The target is an OmpR/PhoB-type domain-containing protein from Burkholderiales.

Target sequence: MRRSRPVSSATELGDLRFDRDTRRATVRGEPLELSPREWMLLELLLSQRDRVVTKDQIGEAWALDRTEAGAPSSIEVYIHRLRRKLEQSGLSIRTVRGLGYLLEAEA

Starting nanobody, numbered sequentially along the chain: QVQLQESGGGLVQAGGSLRLSCTYSGQTDGIYAFGWFRQAPGKERETVATIRKRSSGSQYADAVKGRFTISRDNAKDTVYLEMNSLKPEDTAVYYCASVERAGPNEYEVNWGQGTQVTVSS

This is the structural model for those sequences.
Amino acid sequence: MRRSRPVSSATELGDLRFDRDTRRATVRGEPLELSPREWMLLELLLSQRDRVVTKDQIGEAWALDRTEAGAPSSIEVYIHRLRRKLEQSGLSIRTVRGLGYLLEAEA
Amino acid sequence: QVQLQESGGGLVQAGGSLRLSCTYSGQTDGIYAFGWFRQAPGKERETVATIRKRSSGSQYADAVKGRFTISRDNAKDTVYLEMNSLKPEDTAVYYCASVERAGPNEYEVNWGQGTQVTVSS
Repeated sequence: MRRSRPVSSATELGDLRFDRDTRRATVRGEPLELSPREWMLLELLLSQRDRVVTKDQIGEAWALDRTEAGAPSSIEVYIHRLRRKLEQSGLSIRTVRGLGYLLEAEA
Repeated sequence: QVQLQESGGGLVQAGGSLRLSCTYSGQTDGIYAFGWFRQAPGKERETVATIRKRSSGSQYADAVKGRFTISRDNAKDTVYLEMNSLKPEDTAVYYCASVERAGPNEYEVNWGQGTQVTVSS
């Protein structure tokens, strides 16, 4: 199989639109306001959708962002924030106990 | 509790085939899906393939598409991983897993003990 399409800067899944070139995300056309860490987390979950993203993978992704300040919030806090922001998107972030998280479309 | 027992691992020449089996038992009514995962030395455990318990949904890692097939036989309480055209990079401990819903946004994974697959060149 030839990869005839480059990695798209815009991803649409459910009612979420995620545009890497403009760094904008919307749910049902309404802007999502995402912190840098929330953005990185959602990007990682989208790239691995339907597959589990481990806490170590999240930590590695965030380690490349050296702009953080102060005491870091836990991964669980960021997951909670994203869940709330993805309400009405048709997407769910599932916790997989002992392994990590995955993003899936609601059936 | 769900118990999982893998079998079928071993040493095989590159290009060869193996079939892994995973027998499950215990409180199995809540199982949503099964998976095969693998962990090579120095690497994180990664998904190889998953299959829904009650539907035809299955998914594969890119590295194994076209070579590996996950299947299930619910009458025998067994999940299989047919591995063909094996490569040395497939060498790993392979784990069977069951996935249950544990809450509105939560899955619980039960792991087997793992079976070693070694592919020699």

All structures and outcomes are computed rather than measured, with each effect judged by comparing predicted interfaces.

## Variant 1: R52Y

R52Y, in CDR2, is expected to greatly enhance affinity and becomes the incumbent. The arginine has no stable contact, whereas tyrosine lies against target R51 and hydrogen bonds to the backbone of target V52. A neutral ring plausibly suits that positive neighbor better. The pose also shifts: binder Y32 gains contacts with target D50 and L102, while binder E44 and N105 let go of target T54 and R83.

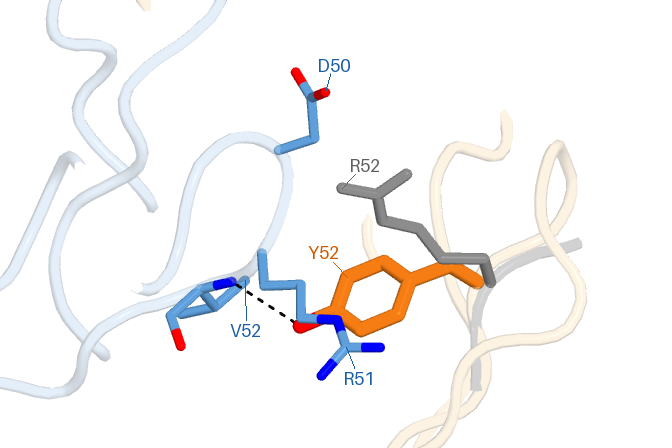
R52Y beside target D50, R51 and V52, with the old binder overlaid on the new pose (old side chain gray, new orange, target residues blue). Dashes in these pictures mark polar contacts in a single prediction; a bond that most other predictions lack is treated as absent in the text.

## Variant 2: Y32K

Y32K, in CDR1, ranks far lower than the incumbent. The tyrosine touches target D50 and L102 and hydrogen bonds to the D50 backbone. With lysine, the binder cannot be placed reliably, so any explanation is tentative, but a positive charge may be unwelcome near target R51.

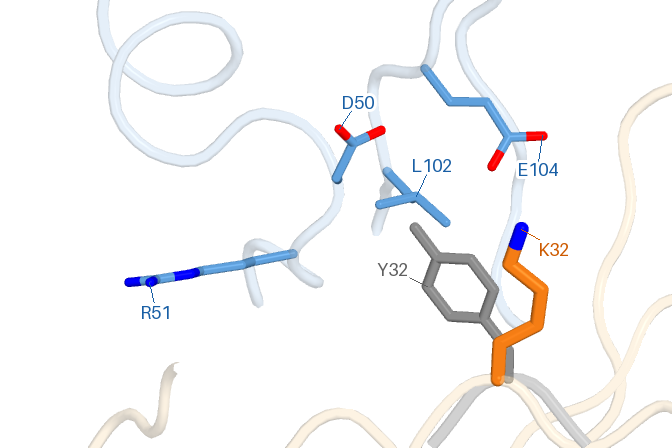
Y32K with target D50, R51, L102 and E104.

## Variant 3: R101L

The CDR3 mutation R101L is predicted to impair binding. The arginine sits near the like charge of target R94 but forms a salt bridge with target E104. Leucine makes no lasting contact, so relieving the repulsion apparently fails to compensate for what arginine provides.

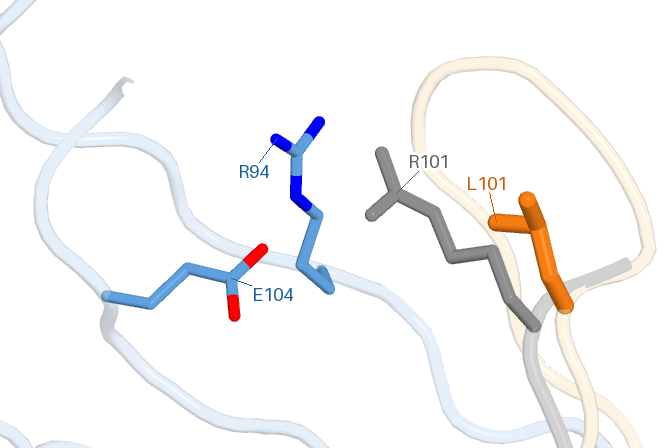
R101L with target R94 and E104.

## Variant 4: Y32P and V99L

Pairing Y32P in CDR1 with V99L in CDR3 gives what is expected to be a stronger binder, and both mutations carry forward. Proline gives up the tyrosine's contacts, while leucine reaches far enough to nestle against target V96, which valine only grazes. Binder Y52 and R54 now meet target D50, the latter through a salt bridge.

Binder R101 loses its bridge to target E104, and binder Y107 leaves target L102, so neither contact appears indispensable. Better hydrophobic contact may explain the gain, but neither mutation can be credited alone.

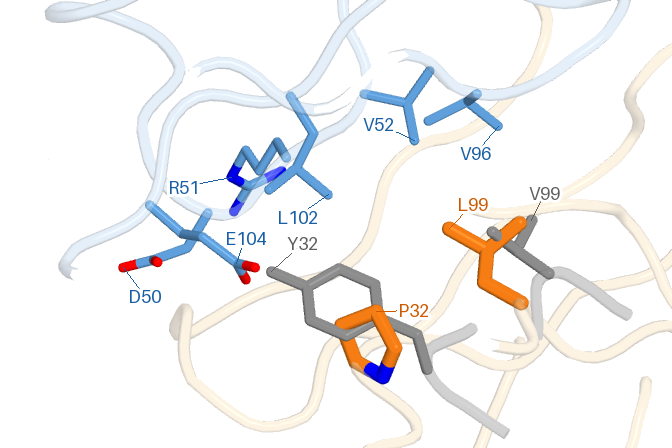
Y32P and V99L with target D50, R51, V52, V96, L102 and E104.

## Variant 5: Y52R

Y52R restores the original CDR2 residue and is expected to reduce affinity sharply. Arginine forms a salt bridge with target D50 but abandons target R51 and V52. The pose shifts, separating binder R54 from target D50 and framework F37 from target L99. A complementary charge seems a poor substitute for the tyrosine's fit.

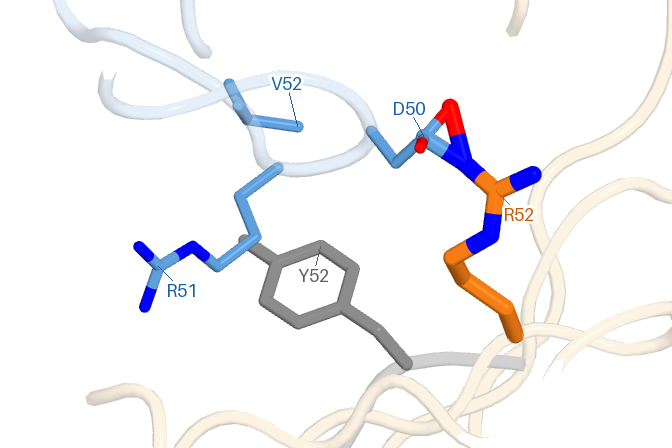
Y52R with target D50, R51 and V52.

## Variant 6: A102L

With A102L in CDR3, the nanobody is expected to be a weaker binder. Leucine presses against target R97, which alanine only brushes, but the salt bridges from binder E108 to target R97 and binder R54 to target D50 disappear. The added bulk may interfere with how R97 meets the loop.

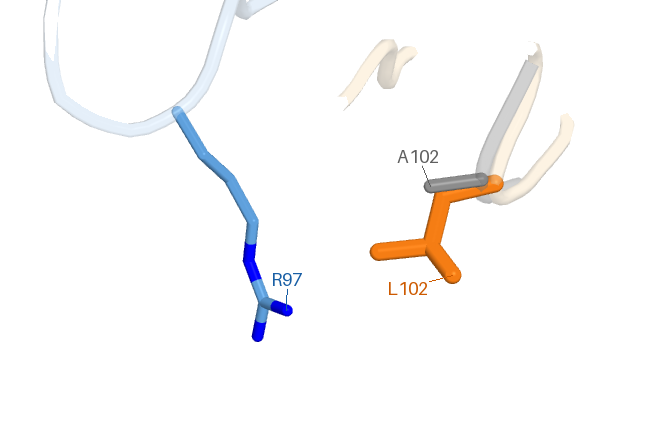
A102L with target R97.

## Variant 7: A33I and G103T

Together, A33I in CDR1 and G103T in CDR3 rank much lower. Neither original residue holds the target, and the replacements merely skim target E104 and R97, respectively. Meanwhile, binder Y52 loses target R51 and V52, and framework E44 approaches the like charge of target D56. Either branched side chain could be disturbing loop shape or docking.

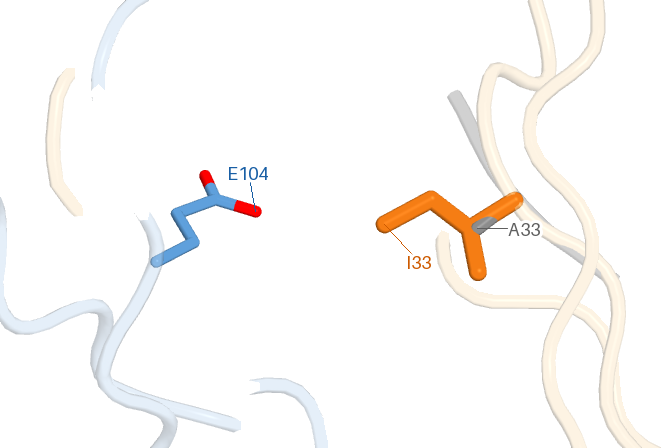
A33I with target E104, the old binder overlaid on the new pose.

## Variant 8: N105E

N105E, in CDR3, leaves predicted affinity essentially unchanged, and the incumbent stays. Glutamate trades asparagine's hydrogen bond to target R94 for a salt bridge with target R83, while binder R54 loses its bridge to target D50. Both residues make backbone hydrogen bonds to target R83 and T95, which may matter more than the choice of polar side chain.

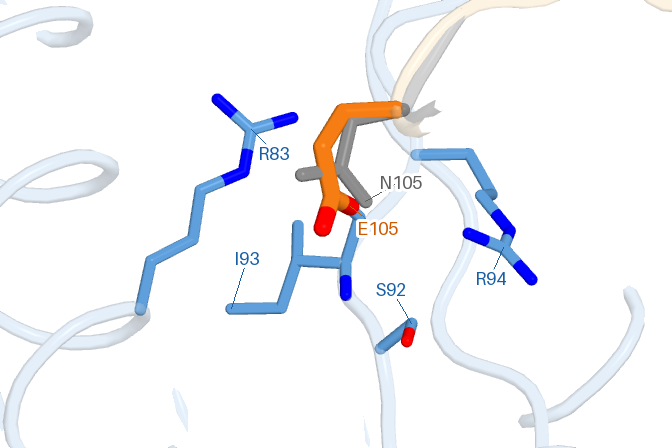
N105E with target R83, S92, I93 and R94.

## Variant 9: S55T and R101F

Combining S55T in CDR2 with R101F in CDR3 is predicted to impair binding severely. Serine touches and hydrogen bonds to target R51, whereas threonine only grazes target D50. Phenylalanine removes the like charge near target R94 but finds no partner. Losing the R51 contact is a plausible cause, though a hydrophobic residue at binder position 101 also fared poorly earlier, and the two effects cannot be separated.

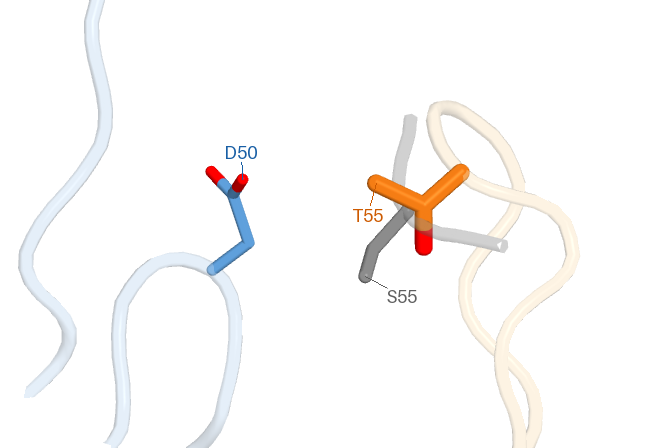
S55T with target D50, the old binder overlaid on the new pose.

## Variant 10: A102S

A102S ranks about level with the incumbent and is not retained. Alanine's faint contact with target R97 disappears, and binder E108 settles more closely against that arginine. Taken with the leucine result, this suggests that small size matters more than polarity at this CDR3 position.

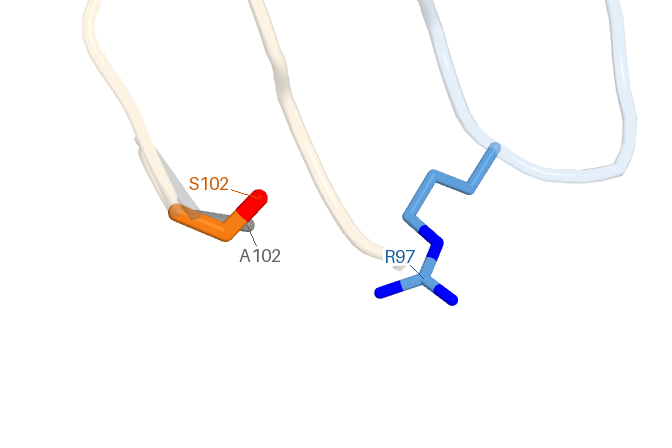
A102S with target R97.

## Variant 11: Q59L

The CDR2 mutation Q59L is expected to reduce affinity. Both side chains rest against target R51. Binder R54 loses its salt bridge to target D50, but so it does in the neutral N105E variant, leaving the decline poorly explained by contacts. Glutamine may simply suit this polar patch better.

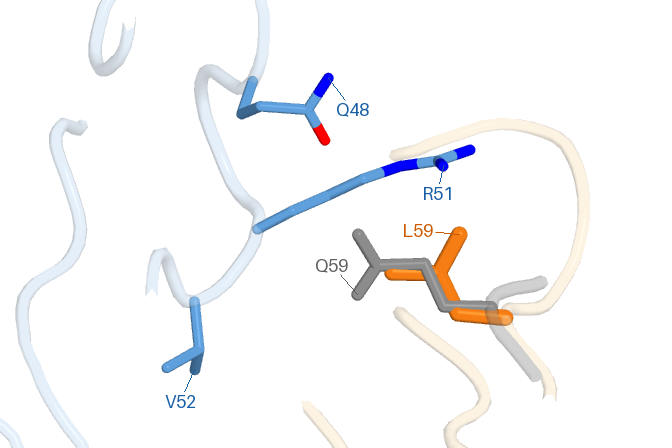
Q59L with target Q48, R51 and V52.

## Variant 12: N105E and E108D

N105E with E108D, both in CDR3, makes no appreciable predicted difference, so neither is kept. E105 again preserves the backbone bonds and pairs with target R83. The shorter D108 hardly reaches target R97 and loses glutamate's salt bridge. Since N105E alone is also neutral, that bridge appears dispensable in this setting.

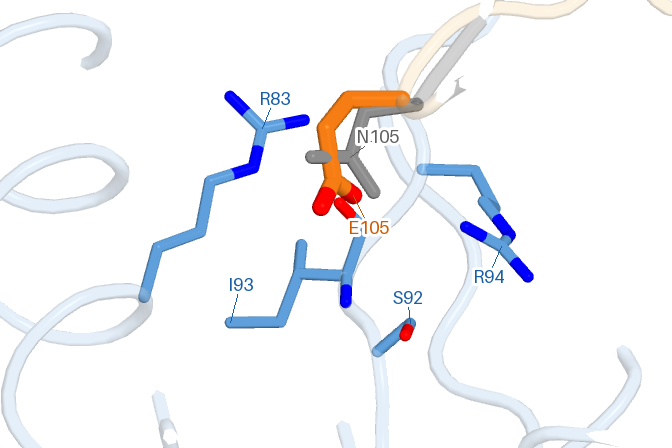
N105E with target R83, S92, I93 and R94.

## Variant 13: S58K and L99P

The variant carrying S58K in CDR2 and L99P in CDR3 is expected to be a much weaker binder. Lysine loses serine's slight contact with target R51, and binder S55 also detaches from that arginine. Proline still touches target V96, as leucine does. Repulsion between lysine and R51, or backbone distortion by proline, could each be responsible.

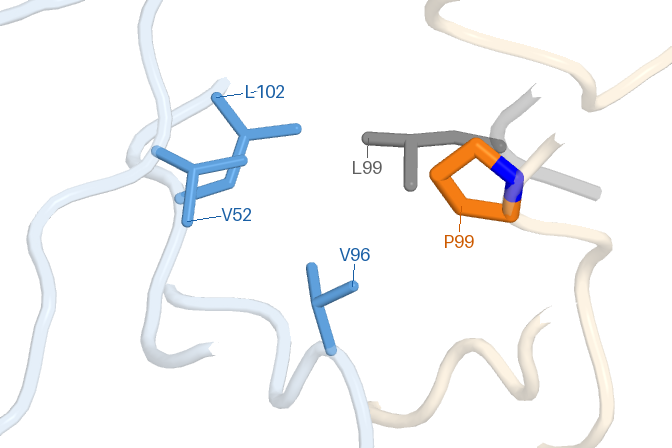
L99P with target V52, V96 and L102.

## Variant 14: Y52F

Y52F is predicted to impair binding substantially. Phenylalanine keeps the ring against target R51 but loses the hydrogen bond to the target V52 backbone and the contact with target D50. Binder R54 and S55 lose interactions too. Because only a hydroxyl is removed, that group probably helps hold CDR2 in place.

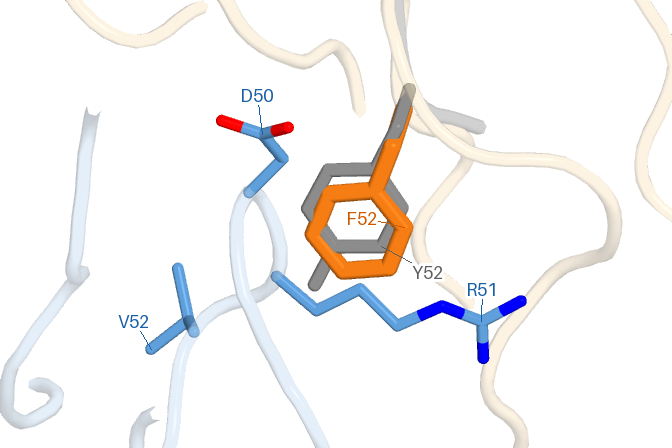
Y52F with target D50, R51 and V52.

## Variant 15: V109L

With V109L in CDR3, predicted binding holds steady and the incumbent remains. Valine and leucine both lie against target L99, while binder R54 loosens slightly from target D50. This hydrophobic contact seems to accept either side chain without rewarding extra size.

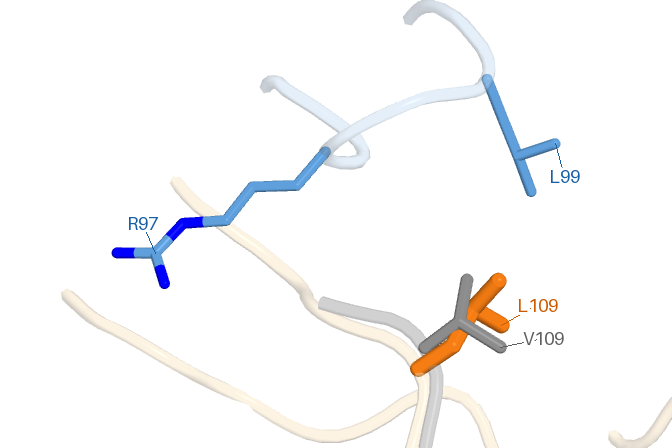
V109L with target R97 and L99.

## Variant 16: Y107Q

Y107Q, in CDR3, ranks far below the incumbent. The tyrosine sits against target R94, V96 and E104, hydrogen bonds to E104, and pairs its backbone with target T95 and R97. Glutamine yields no trustworthy model of the complex. It could in principle make the same backbone bonds, so the broad ring is probably what secures this segment.

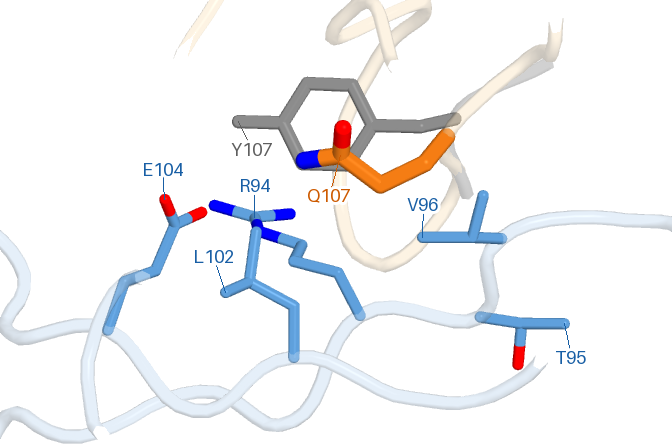
Y107Q with target R94, T95, V96, L102 and E104.

## Variant 17: Y52G

Removing the side chain with Y52G is expected to reduce affinity steeply. Glycine retains none of the tyrosine's contacts with target D50, R51 and V52. Binder R54 also leaves D50, and binder S55 loses its hydrogen bond to R51, again suggesting that tyrosine supports the surrounding CDR2 contacts.

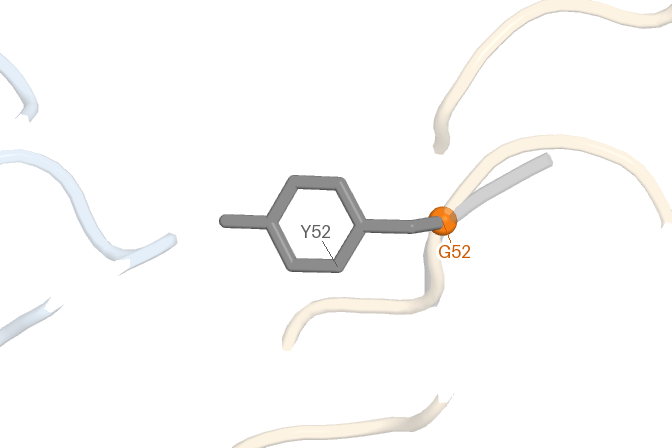
Y52G with the old binder overlaid on the new pose and no target residue near enough to draw.

## What the target wants

The best design is variant 4, carrying Y32P, R52Y and V99L. It ranks far higher than the start and has a confidently predicted interface.

Final sequence: QVQLQESGGGLVQAGGSLRLSCTYSGQTDGIPAFGWFRQAPGKERETVATIYKRSSGSQYADAVKGRFTISRDNAKDTVYLEMNSLKPEDTAVYYCASLERAGPNEYEVNWGQGTQVTVSS

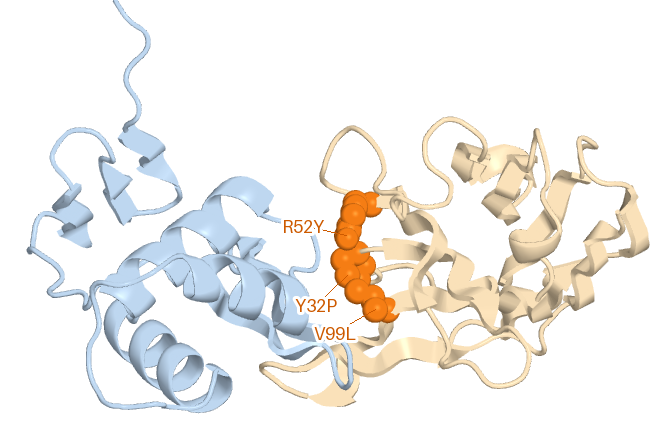
The final complex, with the target pale blue, the binder pale orange and side chains differing from the start as orange spheres.

The predictions favor two anchoring tyrosines. In CDR2, Y52 meets the target's D50–V52 stretch and appears to need both ring and hydroxyl, since arginine, phenylalanine and glycine all rank far lower. Polar binder residues R54, S55 and Q59 support it around target D50 and R51.

In CDR3, Y107 covers target R94, V96 and E104, while the loop's backbone hydrogen bonds along target R94–R97. Hydrophobic contacts complete the site: binder L99 meets target V96, and binder F37 and V109 meet target L99.

The modelled interface tolerates asparagine or glutamate at binder position 105, valine or leucine at 109, and a small residue at 102. It disfavors lysine at 32, leucine at 59, hydrophobic replacements for R101 and bulk at 102. New salt bridges alone bring no predicted gain in these variants, so the predictions favor preserving both tyrosines and the contacts around them.